# Mutating an antibody Fv against a tetratricopeptide repeat protein

Target, a tetratricopeptide repeat protein: MLTQESTKLQAFAMEMKKGFDLLQEGQYEEALRALKPFIELMRQGGAPHIRLFVSYGIAQFRTGDMEGFLETYGAVKEMKTKNDEEERLKSNLDQLFETLMSELEKEQDHP

Starting Fv, numbered sequentially along each chain: VH: QVQLQESGPGLVKPSETLSLTCTVSGFSVKFKLWHWVRQAPGKGLEWLGVILGKYYEKYNTPFTSRLTISVDTSKNQFSLKLSSVTAADTAVYYCARLLTRAPTHWGQGTLVTVSS VL: EIVLTQSPDFQSVTPKEKVTITCRASQSVGSNLHWYQQKPDQSPKLLIKHASTLESGIPSRFSGSGSGTDFTLTINSLEAEDAATYYCQQSKSKPLTFGQGTKLEIK

The predicted pose of the binder on its target:
């Protein structure tokens, strides 16, 4: 039996899933906009959510927000994982970070 | 033009902390890799470490317990602190931007002598 | 840690002659090997990056070659101003390491 509280949780999860789907489809700017309210909520409540933050970090990286990516990556590094899927999700950001470091070592100085 | 300039005391007593600052002009220190390198008198070049803002640092193995590199974005500077110094730490210290596809930049170097 | 070993440690050379300095890495660095020149009381100056790419403003008498573990810096027709100490440096992995240096003097 679904309660009013349970229906709200399902709606919340469905809205977050739209953001994850947008990311998977390569719509990174749209994914950022869809996920940002959830990121803000989780940060205010101090609630870690590895899939959400990893997804947001990927979108930040893909849209060129390197400062935002680095802040998100730092937060994810502090999160404790619960299972192998969460370890794999964190490793996706580790790979992007290594890519960023390689690009910074290669990048031309700009005025 | 990009310029790097080391500053700090030229004389440090044994067991104390060596502290140097590199002032960067022409570029922002943000989101760039910054290096420290030293050279003992008559000796070769020794890489000390690298920093990327508050996000990443790596130190050469002999220095991991004594060396801290930090960035101050408000002053456009990055700094080195080396604790518990001995005469073996007497060297010219260089700050540097070491790139693989763009020009490298070195400070002019500053001699730090560790002596009583 | 990747150790870089240069040869020779020291060389005295007549002007206009060809000079060859070698650098051997303890493990492959691919093309991530760079050459510096350092004159007395000066900071190091980049000559060659990525084994063979001449840095802007460096005279064409300088060239580099090699990949993997064996690298060569060549000065084709030495000039008096080339008296200096030369270092190779690898950027393949941290810690970044330098060769021990090759001091070049004019006869």
């Amino acid at each position: 039996m679904l309660t009013q509280e349970s229906t709200k949780l399902q709606a919340f999860a469905m809205e977050m899933k739209k953001g994850f789907d947008l990311l998977q489809e390569g719509q990174y700017e749209e994914a950022l906009r869809a996920l940002k309210p959830f990121i803000e909520l989780m940060r205010q409540g101090g609630a870690p959510h590895i899939r959400l933050f990893v997804s947001y970090g990927i979108a930040q990286f893909r849209t060129g927000d390197m400062e935002g990516f680095l802040e998100t990556y730092g937060a994810v590094k502090e999160m404790k994982t619960k299972n192998d899927e969460e370890e794999r999700l964190k490793s996706n950001l580790d790979q992007l970070f290594e890519t960023l470091m390689s690009e910074l070592e290669k990048e031309q100085d700009h005025p | 033009q990009v310029q790097l300039q080391e500053s700090g005391p030229g004389l440090v007593k044994p067991s104390e902390t060596l502290s140097l600052t590199c002032t960067v002009s022409g570029f922002s220190v943000k989101f760039k890799l910054w290096h420290w390198v030293r050279q003992a008198p008559g000796k070769g070049l020794e890489w000390l470490g690298v920093i990327l803002g508050k996000y990443y640092e790596k130190y050469n193995t002999p220095f991991t317990s004594r060396l801290t590199i930090s960035v101050d974005t408000s002053k456009n500077q990055f700094s080195l602190k080396l604790s518990s110094v001995t005469a073996a730490d007497t060297a010219v210290y260089y700050c540097a931007r070491l790139l693989t596809r763009a020009p490298t930049h070195w400070g002019q170097g500053t001699l730090v002598t560790v002596s009583s | 840690e990747i150790v870089l070993t240069q040869s020779p440690d020291f060389q005295s050379v007549t002007p206009k002659e060809k000079v060859t300095i070698t650098c051997r890495a303890s493990q492959s660095v691919g093309s991530n090997l760079h050459w510096y020149q350092q004159k007395p009381d000066q900071s190091p100056k980049l000559l060659i990056k990525h084994a063979s790419t001449l840095e802007s403003g460096i005279p064409s008498r300088f060239s580099g070659s090699g990949s993997g573990t064996d690298f060569t810096l060549t000065i084709n027709s030495l000039e008096a101003e080339d008296a200096a100490t030369y270092y190779c440096q690898q950027s393949k992995s941290k810690p970044l390491t330098f060769g021990q240096g090759t001091k070049l003097e004019i006869k």

All structures and binding effects here were computed rather than measured, and may be mistaken.

## 1. VH F27K + F31K + Y55E + R101Q

VH F27K + F31K + Y55E + R101Q ranked worse than the starting design, which remained the baseline. VH Phe31 had rested against target Glu67 and Leu70, and VH Tyr55 against that same leucine. VH Phe27 had no stable contact, and VH Arg101 only grazed the target. The mutant could not be placed reliably. Putting charges beside a hydrophobic residue may have hurt, but no mutation could be singled out.

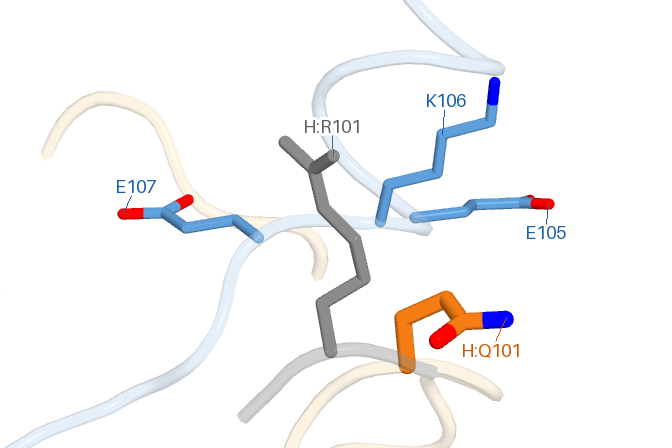
VH R101Q near target Glu105, Lys106 and Glu107, with the old side chain gray, the new one orange and target residues blue. These views use one predicted model apiece and draw its polar contacts as dashes; the text goes by what most predictions agree on, which may be fewer bonds.

## 2. VH G53Q + Y56W + T100E + A102R

Predicted binding was stronger with VH G53Q + Y56W + T100E + A102R, and all four mutations entered the baseline. VH Trp56 covered target Phe97 and Met101, as tyrosine had. VH Glu100 made a backbone-to-backbone hydrogen bond with target Glu105, whose backbone the threonine had also bonded, and added packing against target Lys106. VH positions 53 and 102 had no lasting contacts before or after.

The pose shifted, and the unchanged VH Arg101 gained packing and a salt bridge with target Glu105. The benefit may therefore have been partly indirect.

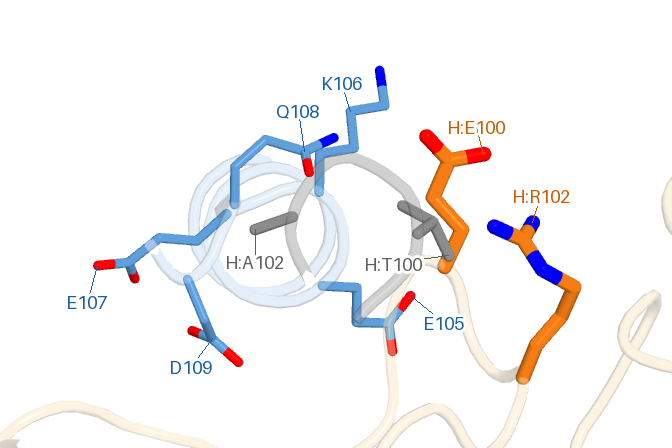
VH T100E + A102R alongside target Glu105 through Asp109.

## 3. VH Y55M

VH Y55M ranked worse than the new baseline and was dropped. VH Tyr55 had hydrogen-bonded to target Glu67 while lying against Leu70 and Glu71 on the same helix. With methionine, the binding geometry was uncertain. Methionine is hydrophobic but has neither a flat ring nor a hydroxyl, and that combination probably suited this partly greasy, partly acidic surface.

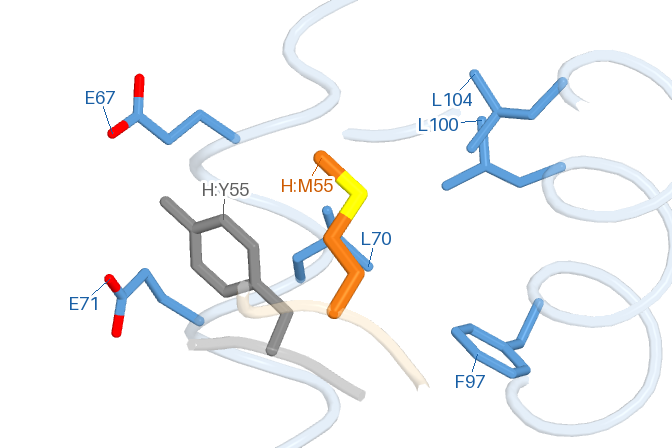
VH Y55M laid onto the baseline pose, with target residues including Glu67, Leu70 and Glu71.

## 4. VH L98G

Predicted binding became far weaker with VH L98G, so leucine stayed. VH Leu98 had made no persistent target contact, yet the glycine design gave no dependable model of the complex. Contacts did not explain this. Glycine removes the side chain and frees the backbone, so it may have unsettled the shape of CDR-H3.

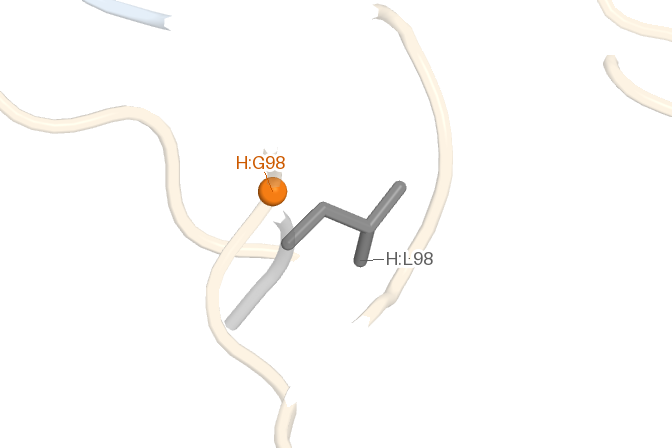
VH L98G, with no target residue near enough to be drawn.

## 5. VH L99V

The VH L99V design ranked far better and became the baseline. VH Leu99 had packed against target Gln108, whereas valine only brushed the stretch from Glu105 to Asp109. New contacts appeared elsewhere: VH Arg97 hydrogen-bonded to the backbone of target Glu107, and VH Gln1 met target Pro111. The shorter, beta-branched side chain may have let the target's C-terminal tail settle against the antibody.

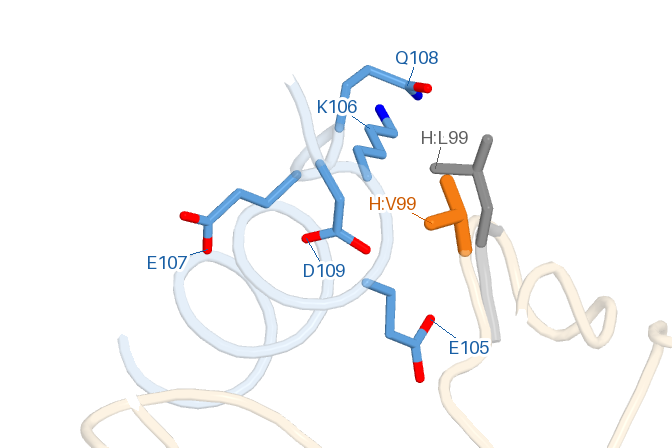
VH L99V beside target Glu105, Lys106, Glu107, Gln108 and Asp109.

## 6. VH K54I + Y55K + V99N + R101Y

Together, VH K54I + Y55K + V99N + R101Y ranked far worse and were discarded. They removed the binder's half of the salt bridges from VH Lys54 to target Glu71 and from VH Arg101 to target Glu105. They also took the VH Tyr55 ring off target Leu70 and made the lightly touching VH position 99 polar. No credible pose emerged. Lost charge pairing was one plausible cause among several.

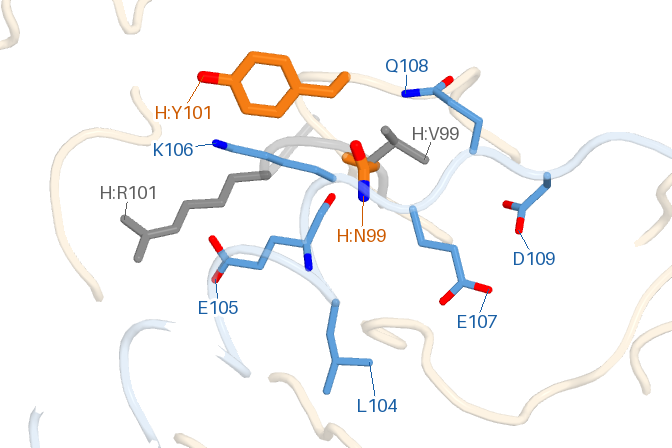
VH V99N + R101Y superimposed on the baseline pose, next to target Leu104 through Asp109.

## 7. VH L52I + W56F + R97H + T104V

VH L52I + W56F + R97H + T104V gave much weaker predicted binding, leaving the baseline unchanged. VH Leu52 had sat against target Leu70 and Leu104, and VH Trp56 against target Phe97 and Met101. VH Arg97 had bonded to the target's Glu107 backbone and formed a salt bridge with its Asp109, which VH Thr104 scarcely reached. The mutant's placement was unresolved. Even conservative swaps change branching and bulk and might have spoiled the hydrophobic fit, though their effects were not separated.

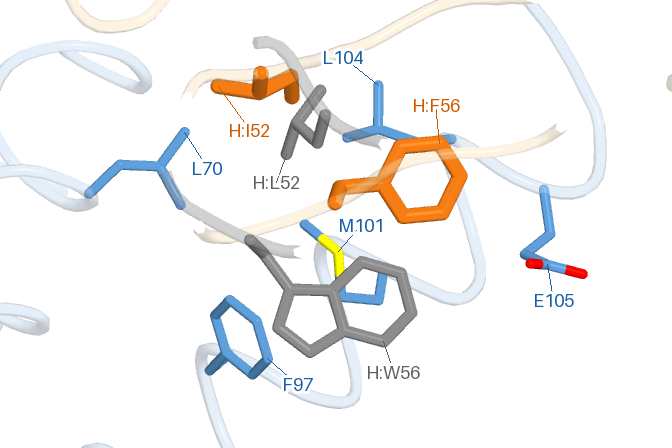
VH W56F + L52I facing target Leu70, Phe97, Met101 and Leu104.

## 8. VH F31W + L33N + W56I + E100N

The design with VH F31W + L33N + W56I + E100N ranked far worse and was set aside. In the baseline, VH Phe31 contacted target Met66, Glu67 and Leu70, and VH Leu33 contacted target Met101, Leu104 and Glu105. VH Trp56 lay on target Phe97 and Met101, while VH Glu100 engaged target Glu105 and Lys106. With all four altered, no trustworthy complex was found. Reshaping so much of the packing surface probably disrupted it.

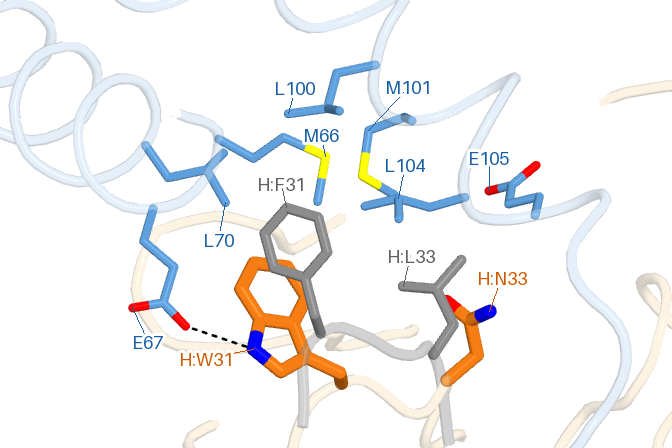
VH F31W + L33N with target residues including Met66, Leu70, Met101 and Leu104.

## 9. VH F31L

VH F31L strengthened predicted binding and was carried forward. Leucine kept the packing with target Met66 and Glu67 but no longer reached target Leu70. VH Gln53, introduced in design 2, now hydrogen-bonded to target Glu67, while VH Gln1 lost its contact with target Pro111. A smaller hydrophobic side chain may have fitted the helix better and made room for the new bond.

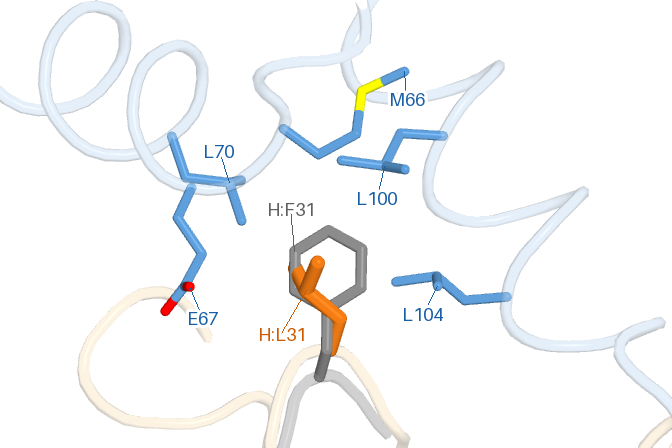
VH F31L near target Met66, Glu67 and Leu70.

## 10. VH L33R

With VH L33R, the design ranked far worse, and the baseline stood. VH Leu33 had nestled against target Met101, Leu104 and Glu105, and the arginine version could not be positioned with confidence. Although a glutamate lay nearby, the site was largely hydrophobic, and burying a long, charged side chain there was probably costly.

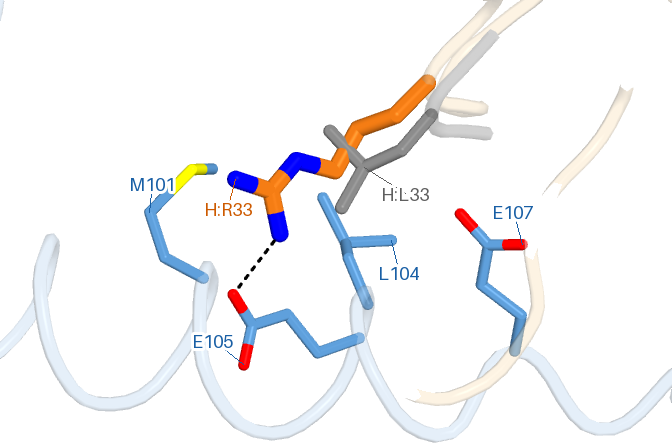
VH L33R opposite target Met101, Leu104, Glu105 and Glu107.

## 11. VH V99M

VH V99M weakened predicted binding and was not kept. By now VH Val99 packed against target Glu107, while methionine only skimmed Glu107 through Asp109. Target Glu107 also lost its salt bridge with VH Lys32 and its backbone hydrogen bond with VH Arg97, and VH Phe27 came away from target Asp109. Like design 5, this suggested that longer side chains here crowded the tail.

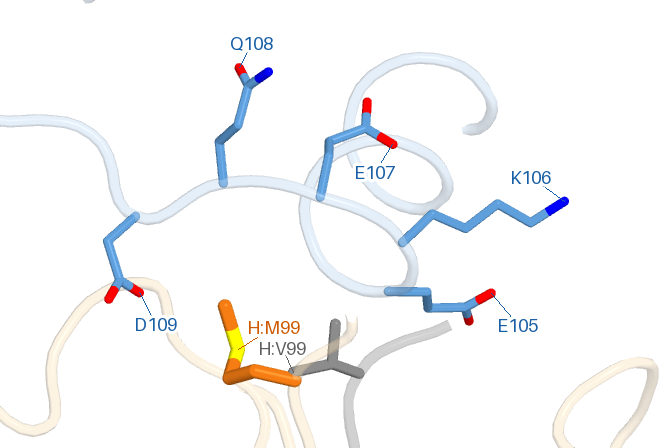
VH V99M along the target stretch from Glu105 to Asp109.

## 12. VH E100T

The reversion VH E100T ranked worse, so glutamate was retained. Threonine made only glancing contact with target Glu105 and Lys106, in place of the backbone hydrogen bond and packing. The pose moved: VH Tyr55 gained packing with target Glu67 and VH Arg101 with target Lys106, but the tail contacts lost in design 11 disappeared again. This isolated one mutation from design 2 as useful, at least in this baseline. Because its hydrogen bond used backbone atoms, glutamate may have helped mainly by positioning the loop.

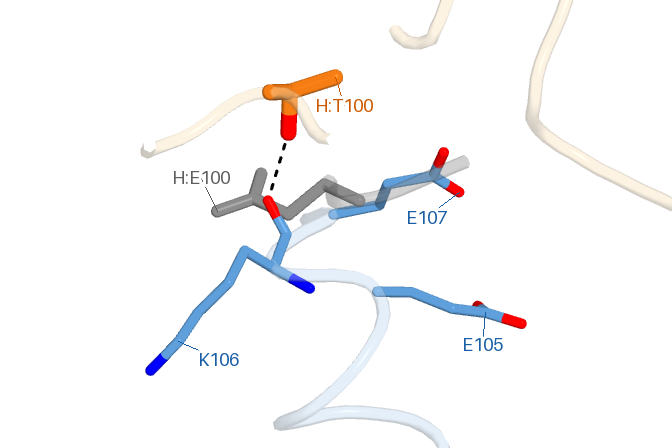
VH E100T near target Glu105, Lys106 and Glu107, with the previous binder laid onto the new pose.

## 13. VH R101L

Predicted binding was weaker after VH R101L, which was rejected. Arginine had both packed against target Glu105 and formed a salt bridge with it, whereas leucine hardly reached it. The bond from VH Arg97 to the target's Glu107 backbone also went. Length and positive charge both seemed useful opposite this glutamate.

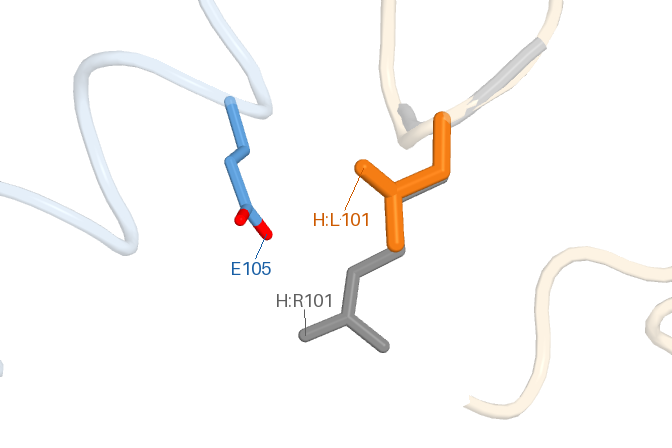
VH R101L next to target Glu105.

## 14. VH K30A + L33F + L52Y + R97K

VH K30A + L33F + L52Y + R97K ranked far worse, and none was adopted. VH Lys30 had only grazed target Glu67, and VH Arg97 had held target Glu107 and Asp109. The two VH leucines had both leaned on target Leu104, and also reached its hydrophobic neighbours. The mutant had no well-defined pose. Two aromatic rings may have overfilled that space, although the other mutations could have contributed.

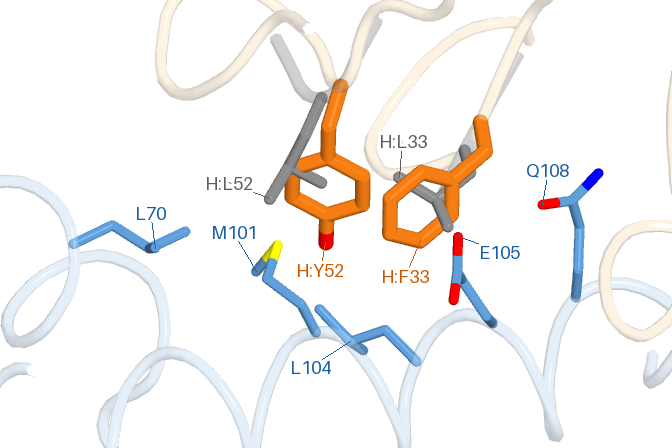
VH L33F + L52Y around target Leu70, Met101, Leu104 and Glu105.

## 15. VH R97F

VH R97F ranked about the same, so the baseline kept arginine. Phenylalanine still packed against target Asp109 but gave up the salt bridge there and the hydrogen bond to the target's Glu107 backbone. New packing, of VH Lys32 with target Glu107 and VH Tyr55 with target Glu67, may have compensated. The arginine's polar contacts thus looked replaceable, a caution against blaming earlier setbacks on their loss alone.

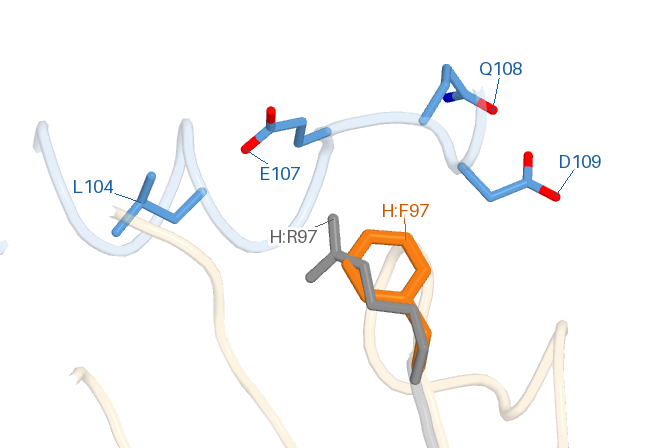
VH R97F with target Leu104, Glu107, Gln108 and Asp109.

## 16. VH F27Y

Predicted binding was essentially unchanged by VH F27Y, and phenylalanine stayed. Tyrosine preserved the packing with target Asp109 and added a hydrogen bond to it. Near a probably exposed tail, such a bond may merely have replaced bonds to water.

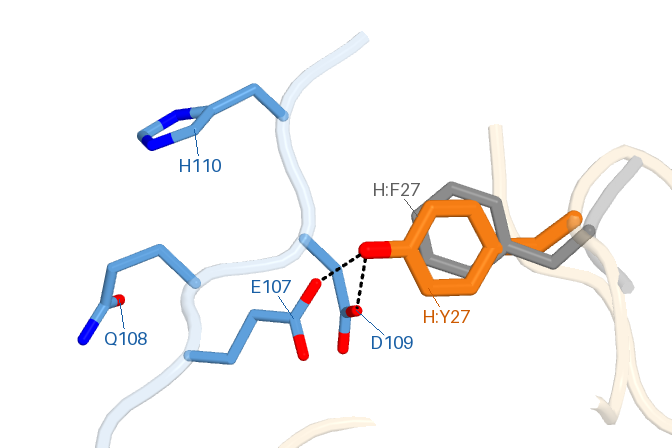
VH F27Y beside target Glu107, Gln108, Asp109 and His110.

## 17. VH L31N

VH L31N made predicted binding far weaker and was dropped. Asparagine still touched target Met66 but lost the packing with target Glu67, and the hydrogen bond from VH Gln53 to that glutamate vanished too. Asparagine is only somewhat smaller than leucine, so its polarity was the likelier problem, consistent with phenylalanine having been tolerated here.

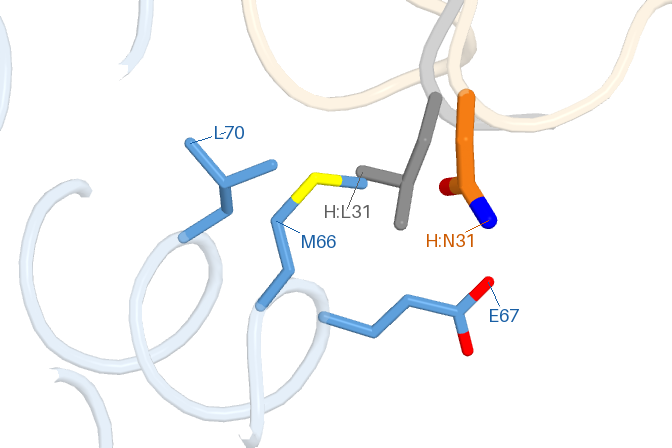
VH L31N facing target Met66, Glu67 and Leu70.

## The best design and what the predictions favor

Design 9 was the best overall. It carried VH F31L + G53Q + Y56W + L99V + T100E + A102R with VL unchanged, ranked far better than the start, and had a confidently predicted interface.

Final sequence: VH: QVQLQESGPGLVKPSETLSLTCTVSGFSVKLKLWHWVRQAPGKGLEWLGVILQKYWEKYNTPFTSRLTISVDTSKNQFSLKLSSVTAADTAVYYCARLVERRPTHWGQGTLVTVSS VL: EIVLTQSPDFQSVTPKEKVTITCRASQSVGSNLHWYQQKPDQSPKLLIKHASTLESGIPSRFSGSGSGTDFTLTINSLEAEDAATYYCQQSKSKPLTFGQGTKLEIK

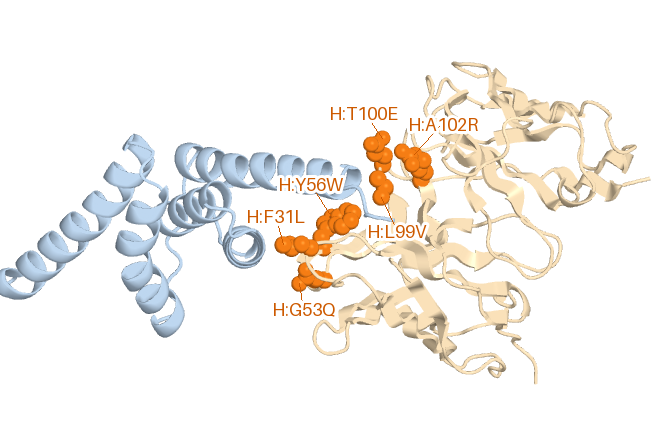
The whole final complex, with the target pale blue, the binder pale orange and side chains that differ from the start as orange spheres.

The predictions favor a closely fitted hydrophobic centre on the target's helices. Leucines at VH 31, 33 and 52 cover target Met66, Leu70, Met101 and Leu104. Beside them, VH Tyr55 lies on target Leu70 and Glu71, and VH Trp56 on target Phe97 and Met101. Single mutations support the choices at VH 31, 33 and 55, whereas VH 52 and 56 were only changed in groups.

Around that centre, the models pair positive side chains with target glutamates: VH Arg101 and VL Lys94 with Glu105, VH Lys54 with Glu71, and VH Lys32 with Glu107. Of these, only VH Arg101 was tested alone. In CDR-H3, they favor leucine over glycine at VH 98, compact valine at VH 99 and glutamate at VH 100. Near target Asp109 there is some freedom, with arginine or phenylalanine accepted at VH 97 and phenylalanine or tyrosine at VH 27.

The predictions argue against a polar residue at VH 31, a charge at VH 33, losing the ring at VH 55, longer side chains at VH 99 and removing the charge at VH 101. They also warn against putting glycine at VH 98, even though that position makes no steady contact with the target.